# Design review: a nanobody against a helical site on a Lentimonas protein

The target, an unannotated protein from an unclassified Lentimonas: MCFSASADEHGHEHEDTPLAEEMSAMGKPFKMLSRTFKKTPDPAKNAEYVAWAETFLKHTKLSAQYTPALVEKLEPAEQKKMEAAYQVAIKESVKTAEQLVVALKAEDYATAKKLLADLNSQKKKGHGKFQEDED

The starting nanobody (VHH): QVQLVESGGGLVQAGGSLRLSCAASGSISPDAVFGWYRQAPGKQREVVATSFDDDLTNYADSVKGRFTISRDNDKNTVDLQMNNLKPEDTADYYCRAVFYDRLFTVLDYWGQGTQVTVSS

A model of the two together, with the target as the first chain:
């Protein structure tokens, strides 16, 4: 799950980084899709599923414009390496999200379910590598 | 531009078989989802079968076990083998290809349809 804004010594929930805002905006649509696809999705609601995936994709693409706050705390020699790794990871998530929109638009729910699992795996890996500790 | 052309429709007695074929012209992403959809008179169009690759196929419950979607990426075709046809399978059948183009968000192409009529 993408990290939402937190209190820090700048102290406030008006957070802070544009990347944190994009990660927060991805969370709800991903959660709604994940819940839906734990059960049999209802084709009559497909427009809603497509809209959630499009919202997720939009914010994933916007996230590619930024650098995780953790990178700024690294030694200069490692900043470039971590930035490159982040760009590889976010580009992978953009491609997976694009395919999810395609699958949902086609009402290919077997493919959509697989792609949601892939996105969940990518988010867990990203959380471990790029998310700053709260405190 | 992509065009999809269906063939193989016709009139068949209940219990019979038909094979529909859809030929695509133009450049289609290897990551495209192909599908067959149908619309009976007075009803909404519904998904029948979709294919992302050989291992990721999906079927409507009403056709599972009777219909088989198959895809040939070299020939740019997608086929629907329809066995044990029932009168309720009577509909216009449409081929569809959906894929993401990096210059556009989603490309979504429909064929013009082929009629299947299953007599009782």
């Amino acid at each position: 799950m993408c990290f939402s804004a937190s209190a820090d010594e700048h102290g406030h929930e008006h957070e802070d980084t544009p990347l944190a805002e994009e990660m927060s905006a991805m969370g709800k649509p991903f959660k709604m899709l994940s819940r839906t696809f734990k059960k049999t999705p209802d084709p009559a609601k497909n427009a809603e599923y497509v809209a959630w995936a499009e919202t997720f994709l939009k914010h994933t693409k916007l996230s590619a414009q930024y650098t995780p706050a953790l990178v700024e705390k690294l030694e200069p020699a490692e900043q470039k390496k971590m930035e490159a790794a982040y760009q590889v990871a976010i580009k992978e998530s953009v491609k997976t999200a694009e395919q999810l929109v395609v699958a949902l638009k086609a009402e290919d729910y077997a493919t959509a379910k697989k792609l949601l699992a892939d996105l969940n795996s990518q988010k867990k890996k990203g959380h471990g590598k790029f998310q700053e500790d709260e405190d | 531009q992509v065009q999809l052309v269906e063939s193989g429709g016709g009139l068949v007695q209940a219990g019979g078989s038909l094979r529909l074929s859809c030929a695509a012209s133009g450049s289609i992403s290897p990551d495209a989802v192909f599908g067959w959809y149908r619309q009976a008179p007075g009803k909404q169009r519904e998904v029948v079968a979709t294919s992302f690759d050989d291992d990721l196929t999906n079927y409507a419950d009403s056709v599972k076990g009777r219909f088989t979607i198959s895809r040939d990426n070299d020939k740019n075709t997608v086929d629907l083998q329809m066995n044990n046809l029932k009168p309720e399978d009577t509909a216009d059948y449409y081929c569809r290809a959906v894929f993401y183009d990096r210059l556009f968000t989603v490309l979504d192409y429909w064929g013009q349809g082929t009629q299947v009529t299953v007599s009782s």

The site centers on two target helices and the short acidic loop, E107 and D108, that joins them. One helix presents nonpolar V102 and A106 beside K105, and the other presents A110, T111 and K114. The nanobody starts with CDR3 and V33 of CDR1 on the first helix, CDR2 on the loop and second helix, and framework residues Y37 and V47 near the turn.

Numbering is sequential along each chain and follows no antibody scheme. All structures and outcomes here come from a predictive model rather than measurement, so real binding may differ. Each round makes swaps in the current lead, the best binder so far, and is judged against it.

## CDR3 and CDR2 on either side of the turn

In round 1, V98→L/F99→T is computed to be strongly unfavorable. Binder V98 rests against target V102 and A106, while F99 only grazes V102. The variant has no reliable placement on the target. Leucine may crowd the helix, or threonine may change the shape of CDR3, but the two effects cannot be separated.

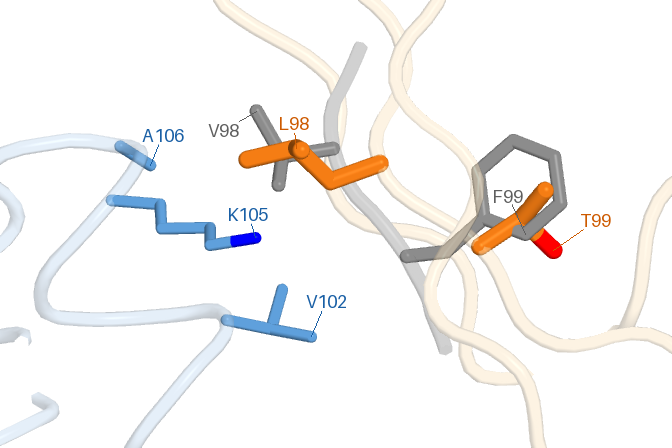
V98→L/F99→T beside target V102, K105 and A106, with old side chains in gray, new ones in orange and target residues in blue. Here and below, any dashes link polar atoms that lie close in one sampled model; the text goes by what most predictions agree on, which may be fewer bonds.

Round 2 tries F52→Y, which the calculation disfavors. Binder F52 lies against target T111, and tyrosine adds only a hydroxyl to its ring. That polar group may be awkward to accommodate in this design, although the predicted complex is too uncertain to show it.

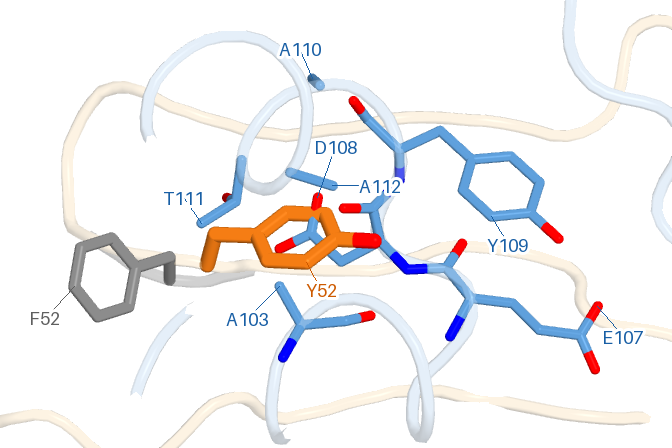
F52→Y laid onto the earlier pose, near target A103, D108 and T111.

T50→F/N58→R, in round 3, is predicted to weaken binding greatly. Binder T50 touches and hydrogen-bonds to target D108, and binder N58 meets target A110. Phenylalanine cannot make that hydrogen bond, and both replacements are much larger. Either change could explain why the model finds no dependable fit.

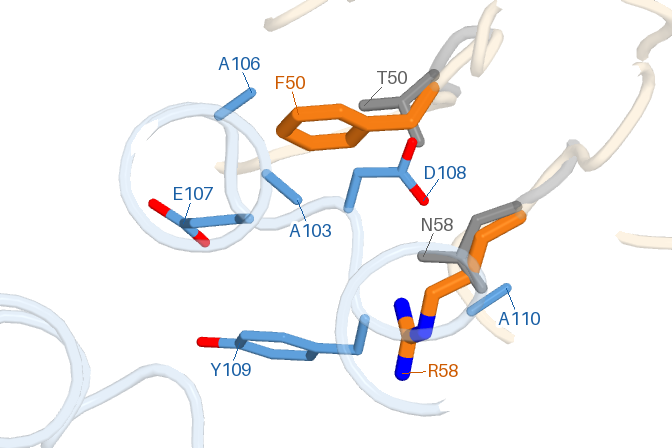
T50→F/N58→R superimposed on the earlier pose, with target E107, D108 and A110.

Round 4 brings the binder swaps R96→H/D108→T, and the calculation strongly disfavors them. Binder R96 hydrogen-bonds to the backbone of target K105, whereas the binder's own D108 has no consistent partner on the target. Histidine is plausibly too short to keep the bond, but the variant's position is unresolved and the second swap may contribute.

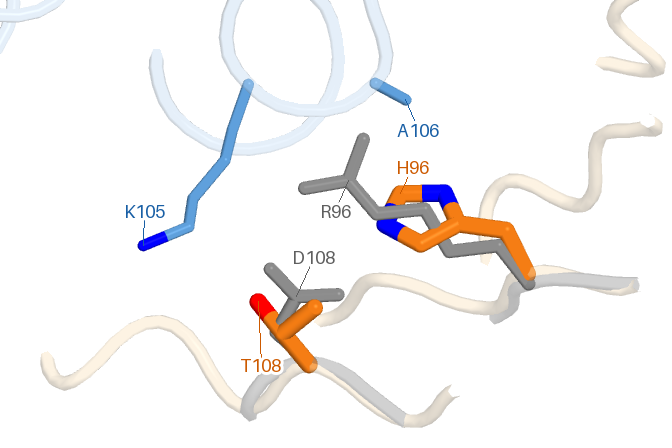
Binder R96→H/D108→T laid onto the earlier pose, beside target K105 and A106.

N58→D alone, in round 5, is computed to be highly unfavorable. The asparagine sits on target A110, close to the acidic loop, and with aspartate no clear binding mode emerges. Since the two side chains are nearly the same size, likely causes are repulsion from target E107 and D108 or loss of the amide's hydrogen-bond donor.

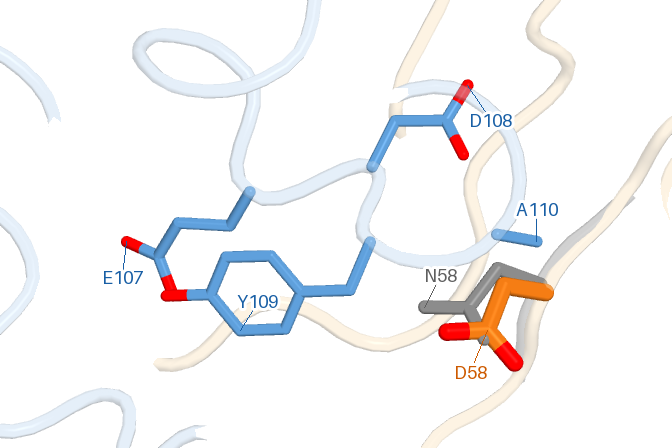
N58→D overlaid on the earlier pose, with target E107, D108, Y109 and A110.

## The nonpolar patch around target V102

Round 6 combines S51→F/Y100→W, a pair predicted to weaken binding sharply. Binder Y100 lies across target L57, E98 and V102 and hydrogen-bonds to K61, while binder S51 just brushes target D108. Tryptophan lacks the hydroxyl and needs more room, and phenylalanine adds bulk to CDR2. Without a trustworthy structure, neither can be singled out.

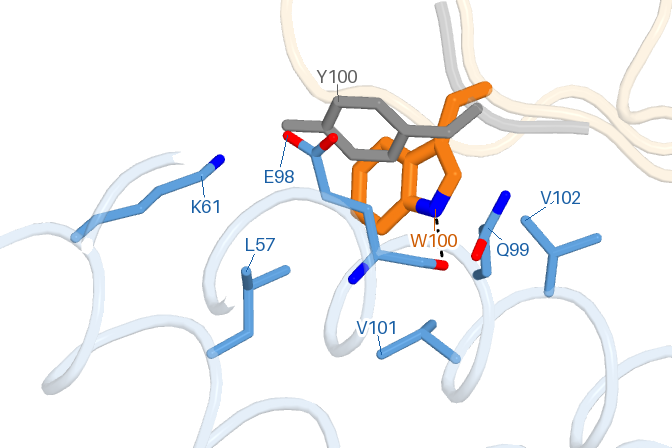
Y100→W among target L57, K61, E98 and V102.

V33→W/S51→H is heavily disfavored by the calculation in round 7. Binder V33 nestles among target V102, A106 and D108, where an indole probably has too little room. The variant cannot be placed with confidence, and histidine at binder position 51 may share the blame.

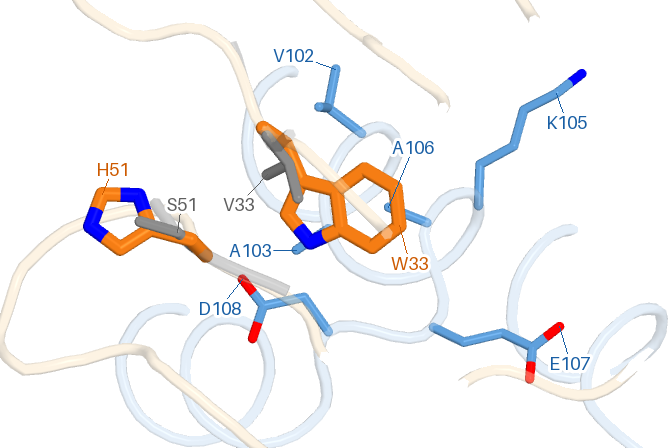
V33→W/S51→H laid onto the earlier pose, facing target V102, A106 and D108.

For round 8, T50→A/V98→L is computed to be very unfavorable. Alanine removes the hydroxyl that bonds to target D108, and leucine again enlarges the side chain over target V102 and A106. The complex is poorly defined. Leucine is shared with round 1, but each time it has a companion that could account for the loss.

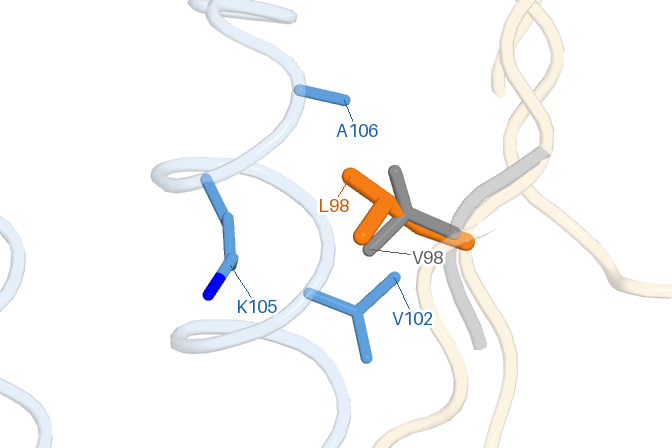
V98→L superimposed on the earlier pose, against target V102, K105 and A106.

Round 9 makes the binder swap V106→L, which is predicted to strengthen binding greatly. Valine and leucine both lean on target K105, and the longer leucine may fit better along the nonpolar stem of the lysine. Elsewhere, binder Y100 reaches target V101 and binder N58 gains a hydrogen bond to target D108, which binder V33 stops touching. The gain may therefore reflect a small resettling of the whole interface. L106 is carried forward in the current lead.

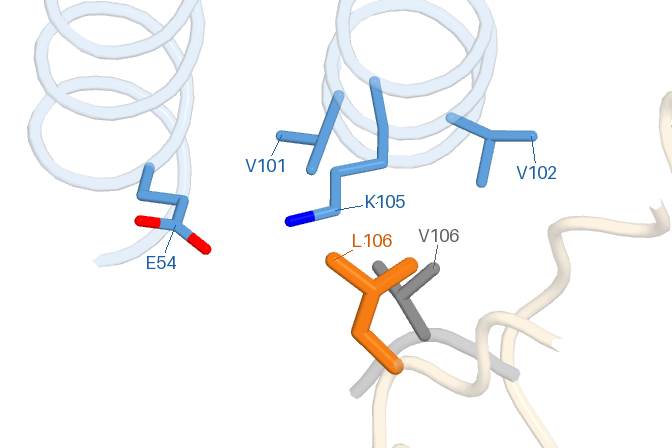
Binder V106→L near target E54, V101, V102 and K105.

## CDR2 and its neighbors across the two helices

In round 10, F52→Y/D53→K is favored by the calculation. Binder F52 in the current lead touches target Q99, A103, T111 and L115, of which tyrosine keeps Q99 and T111. Neither residue at binder position 53 holds a steady contact. The backbone of binder D31 gains a hydrogen bond to target Q99 and binder V47 meets target E107, while N58 loses its bond to target D108.

Tyrosine alone is disfavored in round 2, so the benefit could come from the charge reversal at 53, from the new L106 background or from the combination. Both swaps join the current lead.

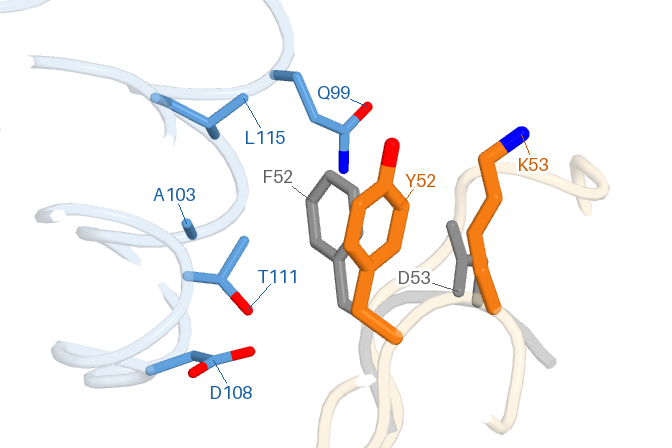
F52→Y/D53→K with target Q99, A103, T111 and L115.

N58→M, in round 11, is predicted to weaken binding substantially. The side chain moves from target A110 to target D108, and the nanobody shifts. Binder D31 gains a salt bridge to target K95, and binder Y52 gains contact with target A103 and a hydrogen bond to target D108. However, binder V33 and Y37 lose their hold on target A106, and V47 leaves target E107. The new interactions apparently do not make up for the lost grip on the turn.

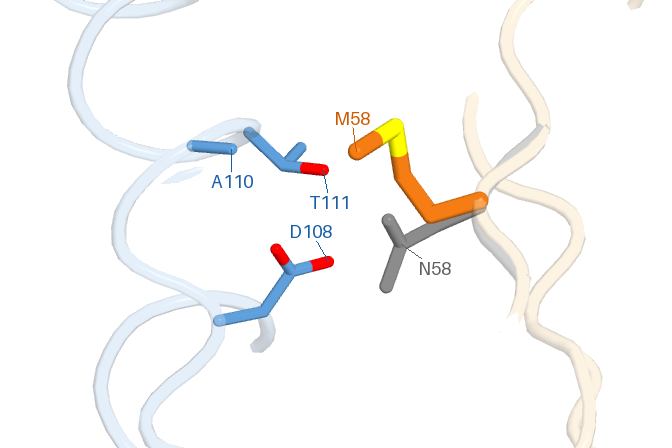
N58→M near target D108, A110 and T111, with the old binder laid onto the new pose.

Round 12 pairs V33→A/V98→L and is computed to be unfavorable. Binder L98 keeps the valine's contacts with target V102, K105 and A106. Alanine at 33, however, gives up target A106 and D108 and scarcely reaches V102. Binder Y52 and N58 gain hydrogen bonds to target D108, but contacts with target Q99 and E107 are lost. An underfilled space at position 33 is a reasonable explanation, though that swap is not tested alone.

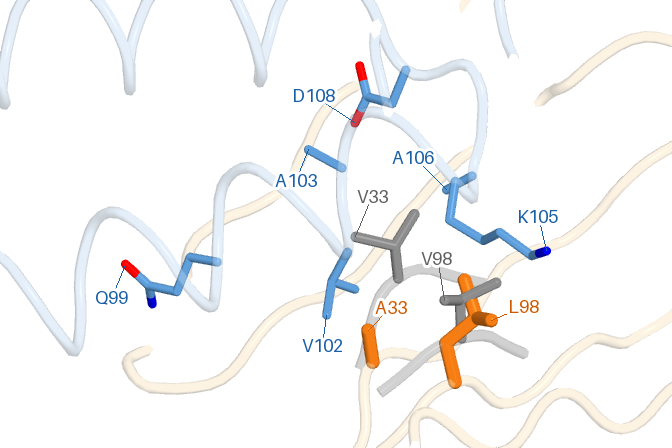
V33→A/V98→L facing target V102, K105, A106 and D108.

With Y52→L in round 13, binding is predicted to weaken. Leucine still meets target T111 but no longer touches Q99, suggesting that an aromatic ring spans the two helices better. Added contacts of binder Y100 with target L57 and binder L106 with target K105 do not appear to compensate.

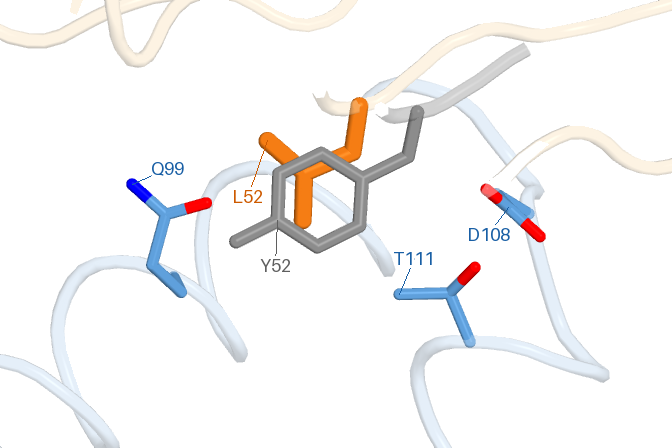
Y52→L beside target Q99, D108 and T111.

Round 14 introduces L56→K/R96→E, which the calculation strongly disfavors. Binder L56 rests on target K114, so lysine there would bring like charges together. Glutamate at 96 might seem to suit target K105 better than the positive arginine does, but it cannot donate the hydrogen bond to that residue's backbone. No convincing complex is predicted, and either swap could be responsible.

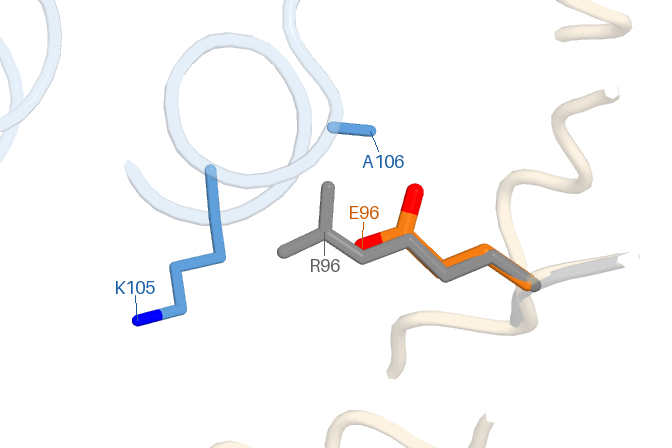
R96→E overlaid on the earlier pose, next to target K105 and A106.

Y52→E, in round 15, is computed to be strongly unfavorable. Glutamate keeps target T111 but loses Q99 and puts a negative charge beside target D108. Binder K53 also ends up near the like-charged target K95, D31 loses its bond to target Q99, and N58 trades target A110 for D108. Charge repulsion probably explains why this costs more than leucine does.

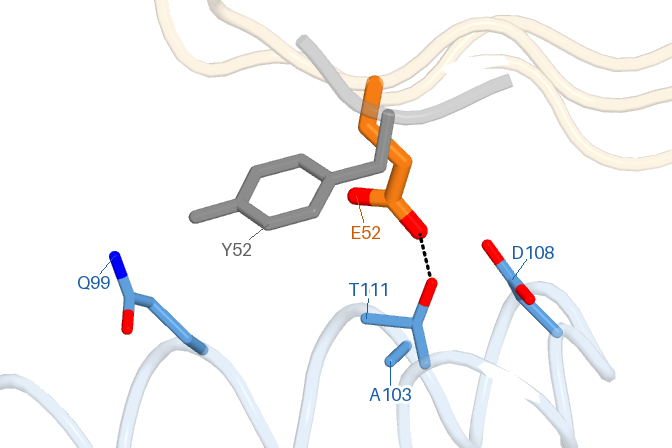
Y52→E with target Q99, A103, D108 and T111.

## The interface as a whole

The best design carries F52→Y/D53→K/V106→L and is predicted, with a confidently modelled interface, to bind much more strongly than the start.

Its sequence: QVQLVESGGGLVQAGGSLRLSCAASGSISPDAVFGWYRQAPGKQREVVATSYKDDLTNYADSVKGRFTISRDNDKNTVDLQMNNLKPEDTADYYCRAVFYDRLFTLLDYWGQGTQVTVSS

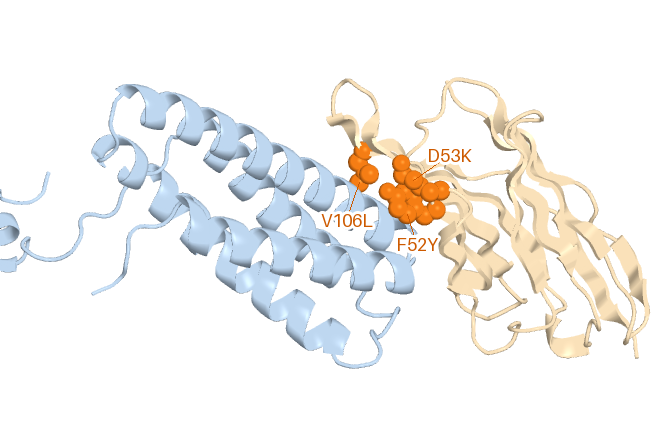
The whole final complex, with the target in pale blue, the binder in pale orange and side chains that differ from the start as orange spheres.

The predictions favor compact nonpolar side chains over target V102 and A106, supplied by binder V33 and V98, with Y100 covering target E98, V101 and V102. Leucine at binder position 106 is the only gain traced to a single swap, although its contact with target K105 is not steady in the final model, where the binder's D108 lies against that lysine.

Around the turn, the favored designs keep hydrogen bonds from binder Y37 and R96 to the target backbone and from T50 to target D108. In CDR2 they keep nonpolar L56 against target K114, an aromatic ring at 52 and asparagine at 58. Tyrosine at 52 is supported only together with K53 and L106.

The calculation argues most clearly against acidic side chains at binder positions 52 and 58, near the target's acidic loop, and against methionine at 58 or leucine at 52. Resizing binder residues 33, 50, 51, 98 or 100, or replacing L56 or R96, also looks risky, though that evidence comes only from paired swaps.